# Side-chain swaps in a minibinder against part of 2-hydroxy-3-oxopropionate reductase

The starting design is a 64-residue minibinder whose three helices lie against the loops and helices of its target, part of a probably defective 2-hydroxy-3-oxopropionate reductase from Alphaproteobacteria.

Target sequence: MDAPLSGGAPKALKGELTLMLGGEAGDVTTAREVLSQIASNITHMGSSGAGQATKLINQVLCGIGFMAVAEATALAEDAGIDVEKIPGALRGGRADSAILQEYMPRFAARDYRKTGRLDNFIKDLNGAMDLARQKNTPVPFTSLSCDVHRIMTRAGYGAEDEATMIEYYLGPSRKD

Starting binder sequence: SSSEEDMEREKRKYAKILEKKRDKIAKGIKSEKKRKMFIKVFNIMLKLNNSDDLRDAIIYLDNQ

Computed backbone of the complex, before any changes:
């Protein structure tokens, strides 16, 4: 049986936390009854390992998403766009995301307050690439994101918040 | 020290907090079968999730 978590700190603060269980149906039924005390949403993803596979999919989307929003922030700054206006302008649209709304302001402000670790992505993105190899799924953006997170870790940002991903795009000459 | 050593230290810190919460919740579970399942899955959760996930679980439980 596997029991990955999902949600992020903002959802946890709002009383939301998801467990993605993989295992035999009888075991999951019993587990769901007692685990309602530690999670607001408990989903049976399939047999043992299916929860972890779903977590890897989540990390693919997040790892790519953080990079995409950091890149877009850097581009908007270089183009002279007032980045503070972008989250509001895009809210509810196709380009919108929870990552954009939370992290574009943080990237723009260089708000590196630690809410997590950048290097936590490396293990999960490697796991996603291993799964992709087993299934013959091409994952070029996952591979790129894993390498960028590895570059950032070697640059000393591994224990720092994901908000430091903007530093990949700034380089030394653009630091305040 | 290495980034990996720091990551493991941080995970262990959060795991200790969650172990205390696990034990408190488990005391309230009357069925031995259900209590054993709760402890088993909770411990799997502690082992397989990263430090950020464990921190989020602490935040969730502190808001209940």
């Amino acid at each position: 049986m596997d029991a990955p978590l999902s949600g992020g700190a903002p959802k946890a603060l709002k009383g939301e936390l998801t467990l993605m269980l993989g295992g035999e149906a009888g075991d999951v039924t019993t587990a769901r009854e007692v685990l309602s005390q530690i999670a607001s949403n408990i989903t049976h993803m399939g047999s043992s390992g299916a929860g972890q596979a779903t977590k890897l999919i989540n990390q693919v989307l997040c790892g790519i998403g953080f990079m995409a929003v950091a890149e877009a922030t850097a581009l908007a700054e270089d183009a002279g766009i007032d980045v503070e206006k972008i989250p509001g302008a895009l809210r509810g649209g196709r380009a919108d995301s929870a990552i954009l709304q939370e992290y574009m302001p943080r990237f723009a402000a260089r708000d590196y307050r630690k809410t997590g670790r950048l290097d936590n992505f490396i293990k999960d993105l490697n796991g996603a690439m291993d799964l992709a190899r087993q299934k013959n799924t091409p994952v070029p953006f996952t591979s790129l994101s894993c390498d960028v997170h590895r570059i950032m870790t070697r640059a000393g940002y591994g224990a720092e918040d994901e908000a430091t991903m903007i530093e990949y795009y700034l380089g030394p000459s653009r630091k305040d | 020290s290495s980034s990996e050593e720091d990551m493991e230290r941080e995970k262990r810190k959060y795991a200790k907090i969650l172990e205390k919460k696990r034990d408190k919740i488990a005391k309230g579970i009357k069925s031995e079968k259900k209590r054993k399942m709760f402890i088993k899955v909770f411990n799997i959760m502690l082992k397989l999730n990263n430090s950020d996930d464990l921190r989020d679980a602490i935040i969730y439980l502190d808001n209940q």

The binder's first helix meets the charged target residues K114, R117 and D119. Its second lays hydrophobic side chains over target V34, L35 and I38, and its third runs from target N120 to a patch around L17. All structures and binding outcomes here come from prediction, and none has been measured. Each variant is built on the best design so far, called the template, and compared with it.

1. What does I59L/Y60F do to the starting design? It scores about the same, so the template stays. Binder L59 keeps target L13 and trades A12 for A9. F60 covers the same patch as the tyrosine without its hydrogen bond to the target S40 backbone, which suggests that the hydroxyl is dispensable.

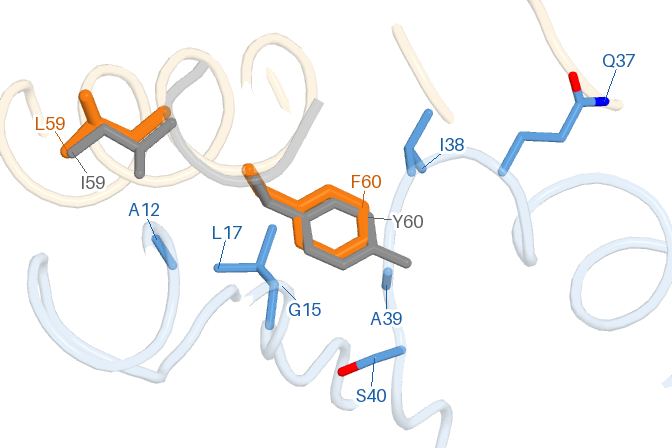
Y60F and I59L near target A12, L17, I38 and S40, with old side chains gray, new ones orange and target residues blue. In every panel, a dashed line is a polar contact in that particular model; a bond that most other predictions lack is treated as absent in the text.

2. How does N49Y/S51Q fare? It is predicted to bind worse. In the template, loop residue N49 hydrogen-bonds to the backbone of target A3 and L5, and S51 to target N120. Larger side chains may fit these sites poorly, but the variant cannot be placed reliably enough to tell.

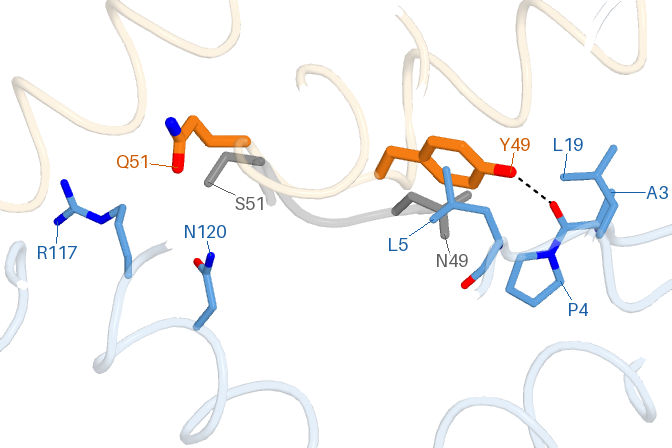
N49Y and S51Q with target A3, P4, L5 and N120.

3. What comes of E10Y/R55S/Y60L? The variant scores far below the template. It removes the carboxylate that pairs with target K114 and R117, the arginine that bonds to the target T115 backbone, and the ring lying against target L17 and I38. Its position on the target is uncertain, and no single swap can be blamed.

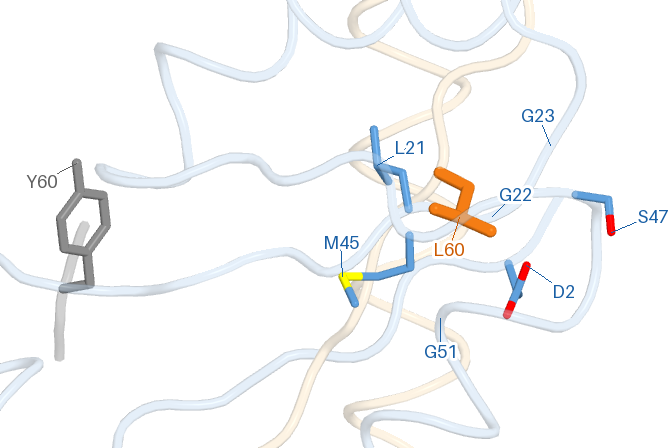
Y60L, with the variant laid onto the template's pose and target D2, L21, G22 and G23 among the residues drawn.

4. Where does F38Y/M45Q/L61Y land? Predicted binding is much worse. All three original side chains touch target I38, with F38 also covering target V34 and L35, and M45 reaching target L5. Adding polar groups to this greasy surface is a plausible cost, though the model gives no dependable view of the new contacts.

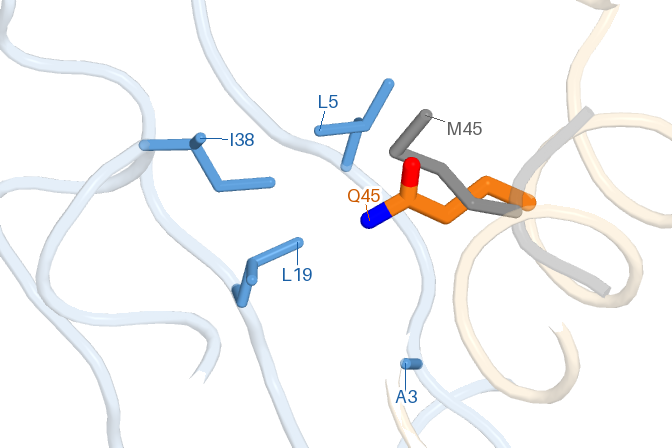
M45Q with target A3, L5, L19 and I38.

5. Does M7K/N49S/L61F shift the prediction? Hardly, as it scores about level with the template. Binder K7 still lies along target R117 and D119 and adds a hydrogen bond to the D119 backbone, while F61 keeps target I38. S49 loses the asparagine's backbone bonds, so these are either dispensable or offset by the other swaps.

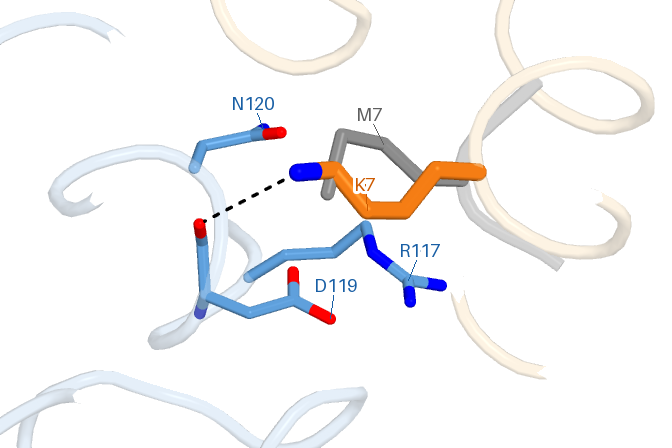
M7K beside target R117, D119 and N120.

6. What about S3Y/Y60M/L61V? Predicted binding is essentially unchanged. Binder Y3 exchanges a hydrogen bond to target D119 for contact with D119, I122 and T153. M60 covers much of the tyrosine's patch, and V61 still reaches target I38, although F38 and M45 no longer do. Position 60 apparently can manage without a ring.

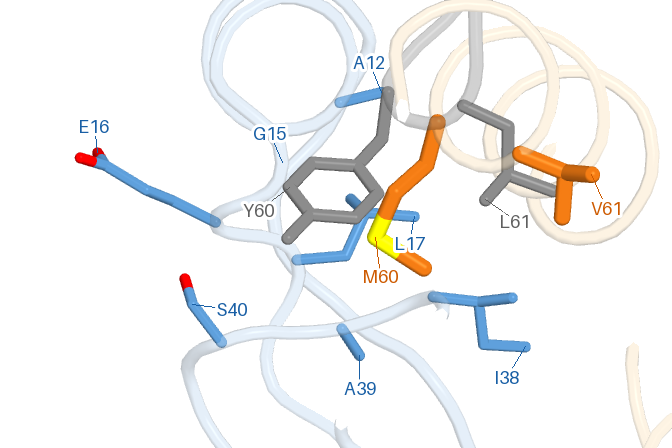
Y60M and L61V with target A12, G15, L17 and I38.

7. How does S3Q/D56N compare? It scores above the starting design and becomes the template. The longer Q3 keeps the hydrogen bond to target D119 and also reaches T153. In the third helix, N56 bonds to the backbone of target G7 and A9, where aspartate used G8 and A9. An amide can donate hydrogen bonds as well as accept them, which may suit this exposed backbone, but either swap could account for the gain.

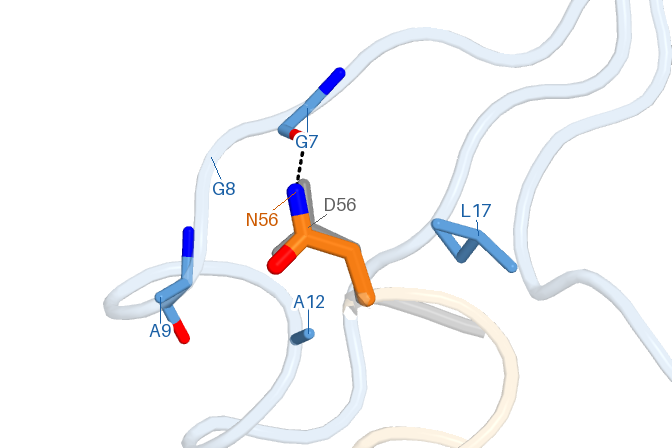
D56N next to target G7, G8 and A9.

8. What happens with N50T/S51Q/N56D? This variant is predicted to bind worse. Binder T50 and Q51 both retain their contacts with target N120, while D56 loses the bond to target G7. Farther away, the salt bridges from binder D6 to target R117 and from binder E10 to target K114 disappear. The result fits a preference for N56, although Q51 also appeared in the lower-scoring variant 2.

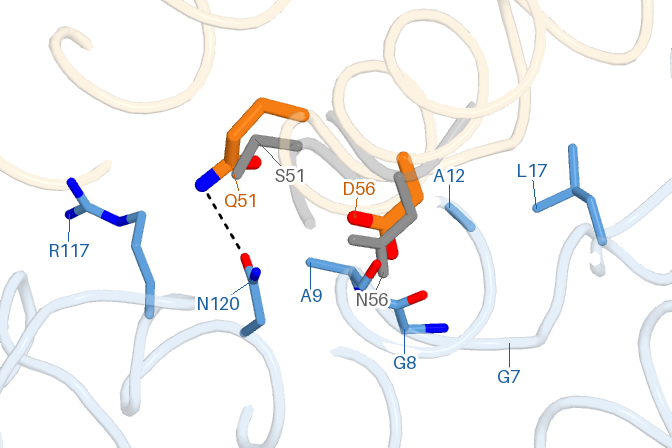
N56D and S51Q with target G7, G8, A9 and N120.

9. Where does L48D/Y60F/N63T place? It scores above the template, and all three swaps are carried forward. Binder D48 stays against target D2 and adds a hydrogen bond to the A3 backbone. T63 rests on target L13 and G15, where asparagine only grazed L13. F60 again keeps its patch without the bond to target S40, so the new contacts at 48 and 63 seem the likelier contributors.

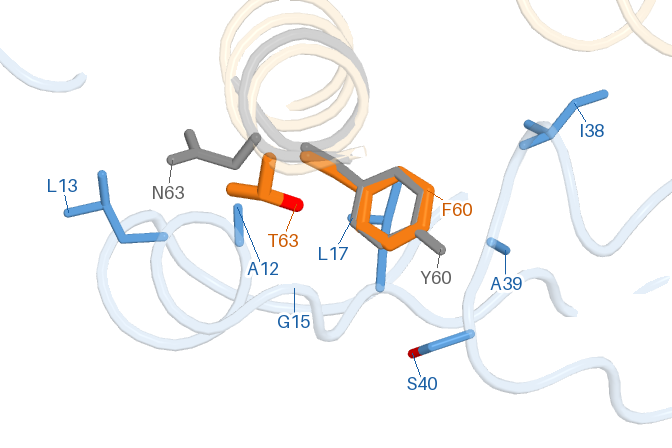
Y60F and N63T with target L13, G15, L17 and I38.

10. Does F42Y/L61Q make a difference? It scores on a par with the template, which is kept. Either ring at binder position 42 meets target I38, and position 61 only skims the target near Q37 before and after. So marginal a contact may explain why a polar side chain is tolerated there.

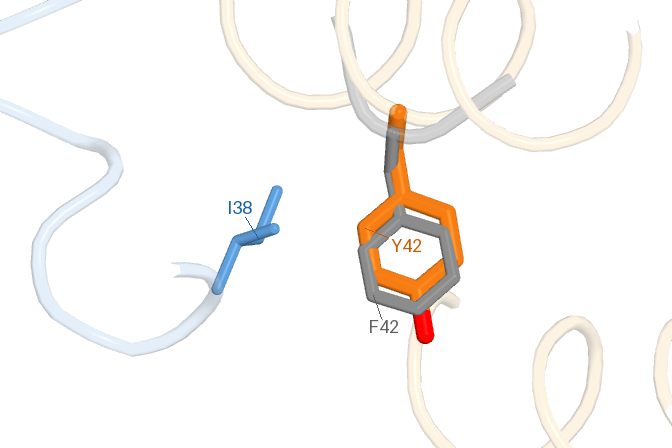
F42Y beside target I38.

11. What is the effect of K34V/F38T/N50K? The variant scores below the template. Binder V34 has only a glancing contact with the target's V34, and the small T38 loses the phenylalanine's reach to target Q37 and I38. K50 gains a salt bridge to target D124, but this seemingly cannot make up for thinner coverage of the target helix.

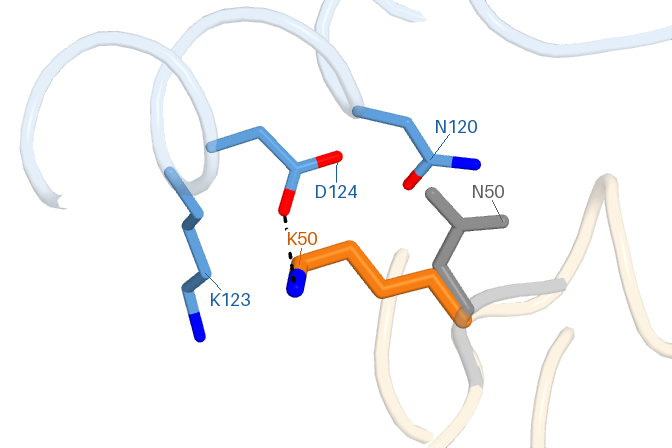
N50K with target N120, K123 and D124.

12. How does D52E/N56D/T63N turn out? It is predicted to bind worse. Binder E52 keeps the aspartate's contacts, but D56 bonds to the backbone of target A9 instead of G7, and N63 loses target G15. The same first-helix salt bridges vanish as in variant 8. Both variants contain N56D, which casts suspicion on that swap without isolating it.

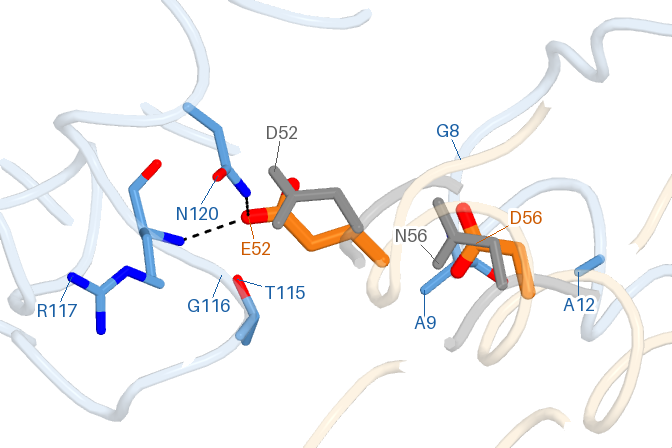
D52E and N56D with target G8, A9, G116, R117 and N120.

13. What does K34L/D52E bring? Predicted binding stays about the same, and the template is retained. Binder L34 lies against target E33 and V34, much as a lysine's hydrocarbon stem can. This time E52 lacks the hydrogen bonds to target R117 and N120, and binder S51 also lets go of N120. The contacts do not explain why these losses cost so little.

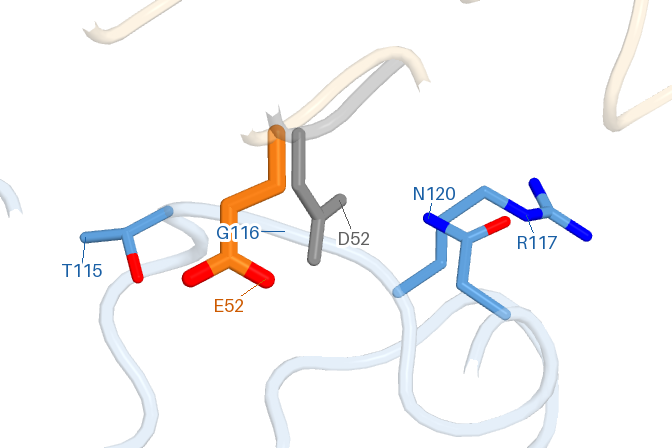
D52E among target T115, G116, R117 and N120.

14. And M37I/K47R? It roughly ties with the template and is not adopted. Binder I37 covers target T30 and A31 as methionine did. R47 finds the backbone of target M1, where lysine had no lasting contact, but a hydrogen bond to a probably mobile chain end may be worth little.

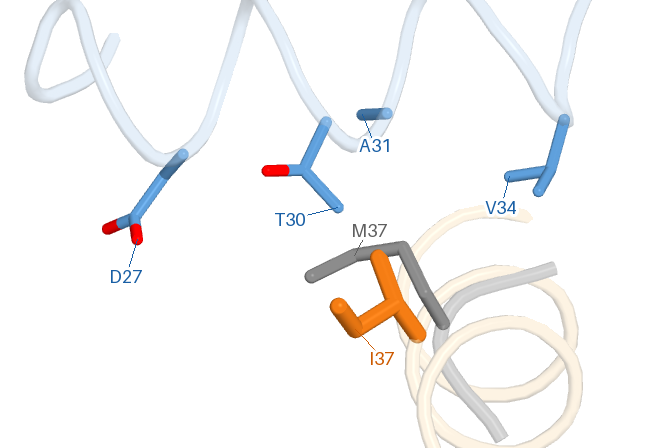
M37I with target D27, T30, A31 and V34.

15. How does F38I/M45L/D53W score? It falls far below the template. Binder I38 and L45 both fail to reach the target's I38, which their predecessors touched. W53 spreads over target L5, S6, G7 and K55 but cannot form the aspartate's salt bridge with K55. Lost hydrophobic cover and lost charge pairing may both matter, despite contacts gained elsewhere.

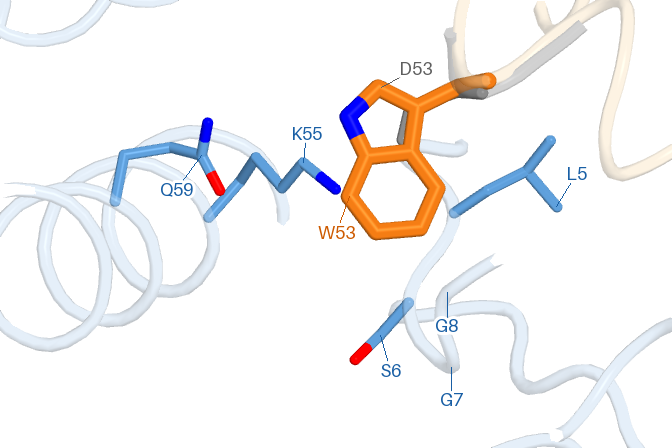
D53W with target L5, S6, G7 and K55.

16. What follows from M37I/I59Y/L61I? The variant is predicted to bind better and takes over as the template. Binder I37 adds target D27 to its contacts, and the broad Y59 ring spans target A9 as well as A12 and L13. Binder N56 also gains target A12, while I61 remains peripheral. Since M37I was part of a tie in variant 14, Y59 is a reasonable but unproven source of the gain.

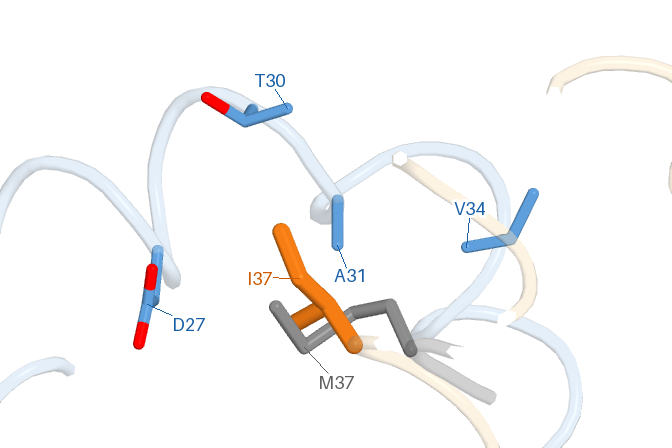
M37I alongside target D27, T30, A31 and V34.

17. Where does N50F/D53S stand? It scores far below the template. Binder F50 gives up target N120 and finds no stable replacement. S53 still touches target L5 but loses the salt bridge to K55, and the first helix sheds contacts with target R117 and D119. As in variant 15, a large drop accompanies the removal of D53, suggesting that its charge matters.

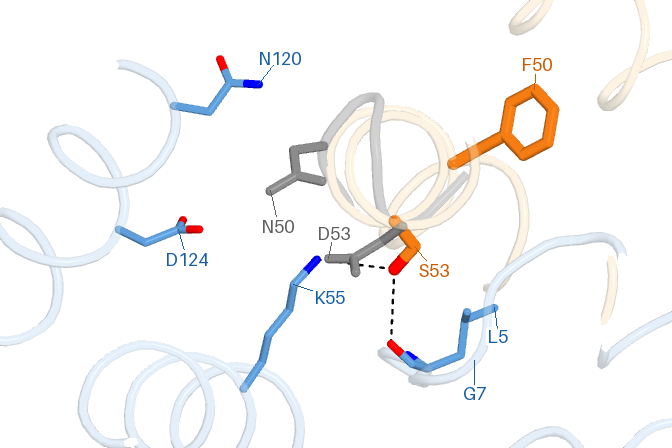
D53S and N50F with target L5, K55 and N120.

18. What does K34R/S51W/F60H do? It is predicted to bind worse. Binder R34 loses the salt bridge to target E33, and W51 loses the hydrogen bond to target N120, while binder D6 and M7 part from target R117. H60 makes new hydrogen bonds to the target backbone, including at E16 and I38. These may merely repay the cost of burying a polar ring, or be outweighed by the other losses.

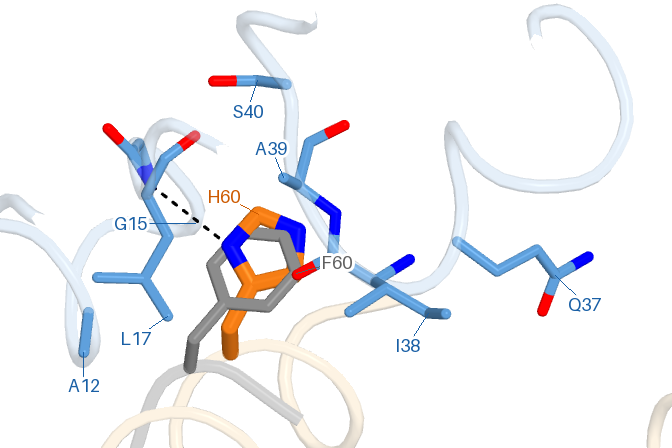
F60H with target A12, E16, L17, I38 and A39.

The best design overall is variant 16, which carries S3Q/M37I/L48D/D56N/I59Y/Y60F/L61I/N63T. It is predicted to bind far better than the starting design, and its interface is modelled with confidence.

Final binder sequence: SSQEEDMEREKRKYAKILEKKRDKIAKGIKSEKKRKIFIKVFNIMLKDNNSDDLRNAIYFIDTQ

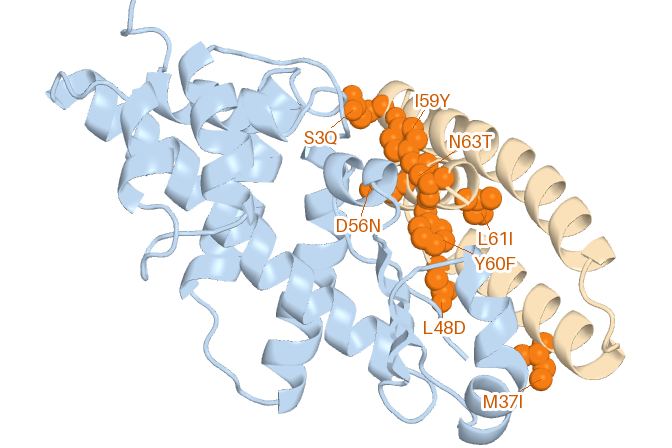
The final complex, with the target pale blue, the binder pale orange and side chains that differ from the start as orange spheres.

The predictions favor a binder that covers the target's hydrophobic surface and pairs with the charges beside it, although every lesson here is inferred from swaps made in groups. Binder F38, V41, F42 and M45 supply nonpolar bulk against target V34, L35, I38 and L5. In the third helix, the favored set is a broad ring at 59 over target A9, A12 and L13, a large hydrophobic side chain at 60 against target L17 and I38, and threonine at 63. Phenylalanine, tyrosine and methionine all appear workable at 60, while position 61 accepts varied chemistry.

Among polar contacts, the predictions favor aspartate at binder position 53 opposite target K55, and acidic residues at 6 and 10 facing the target's K114 and R117 loop. Binder N56 and D48 offer hydrogen bonds to the backbone near the target's N-terminus, Q3 bonds to target D119, and a small polar residue at 51 suits target N120. The changes to avoid are those that recur in lower-scoring variants: removing the charge at 53, returning aspartate to 56, enlarging S51, and replacing F38 or M45 with shorter or more polar side chains.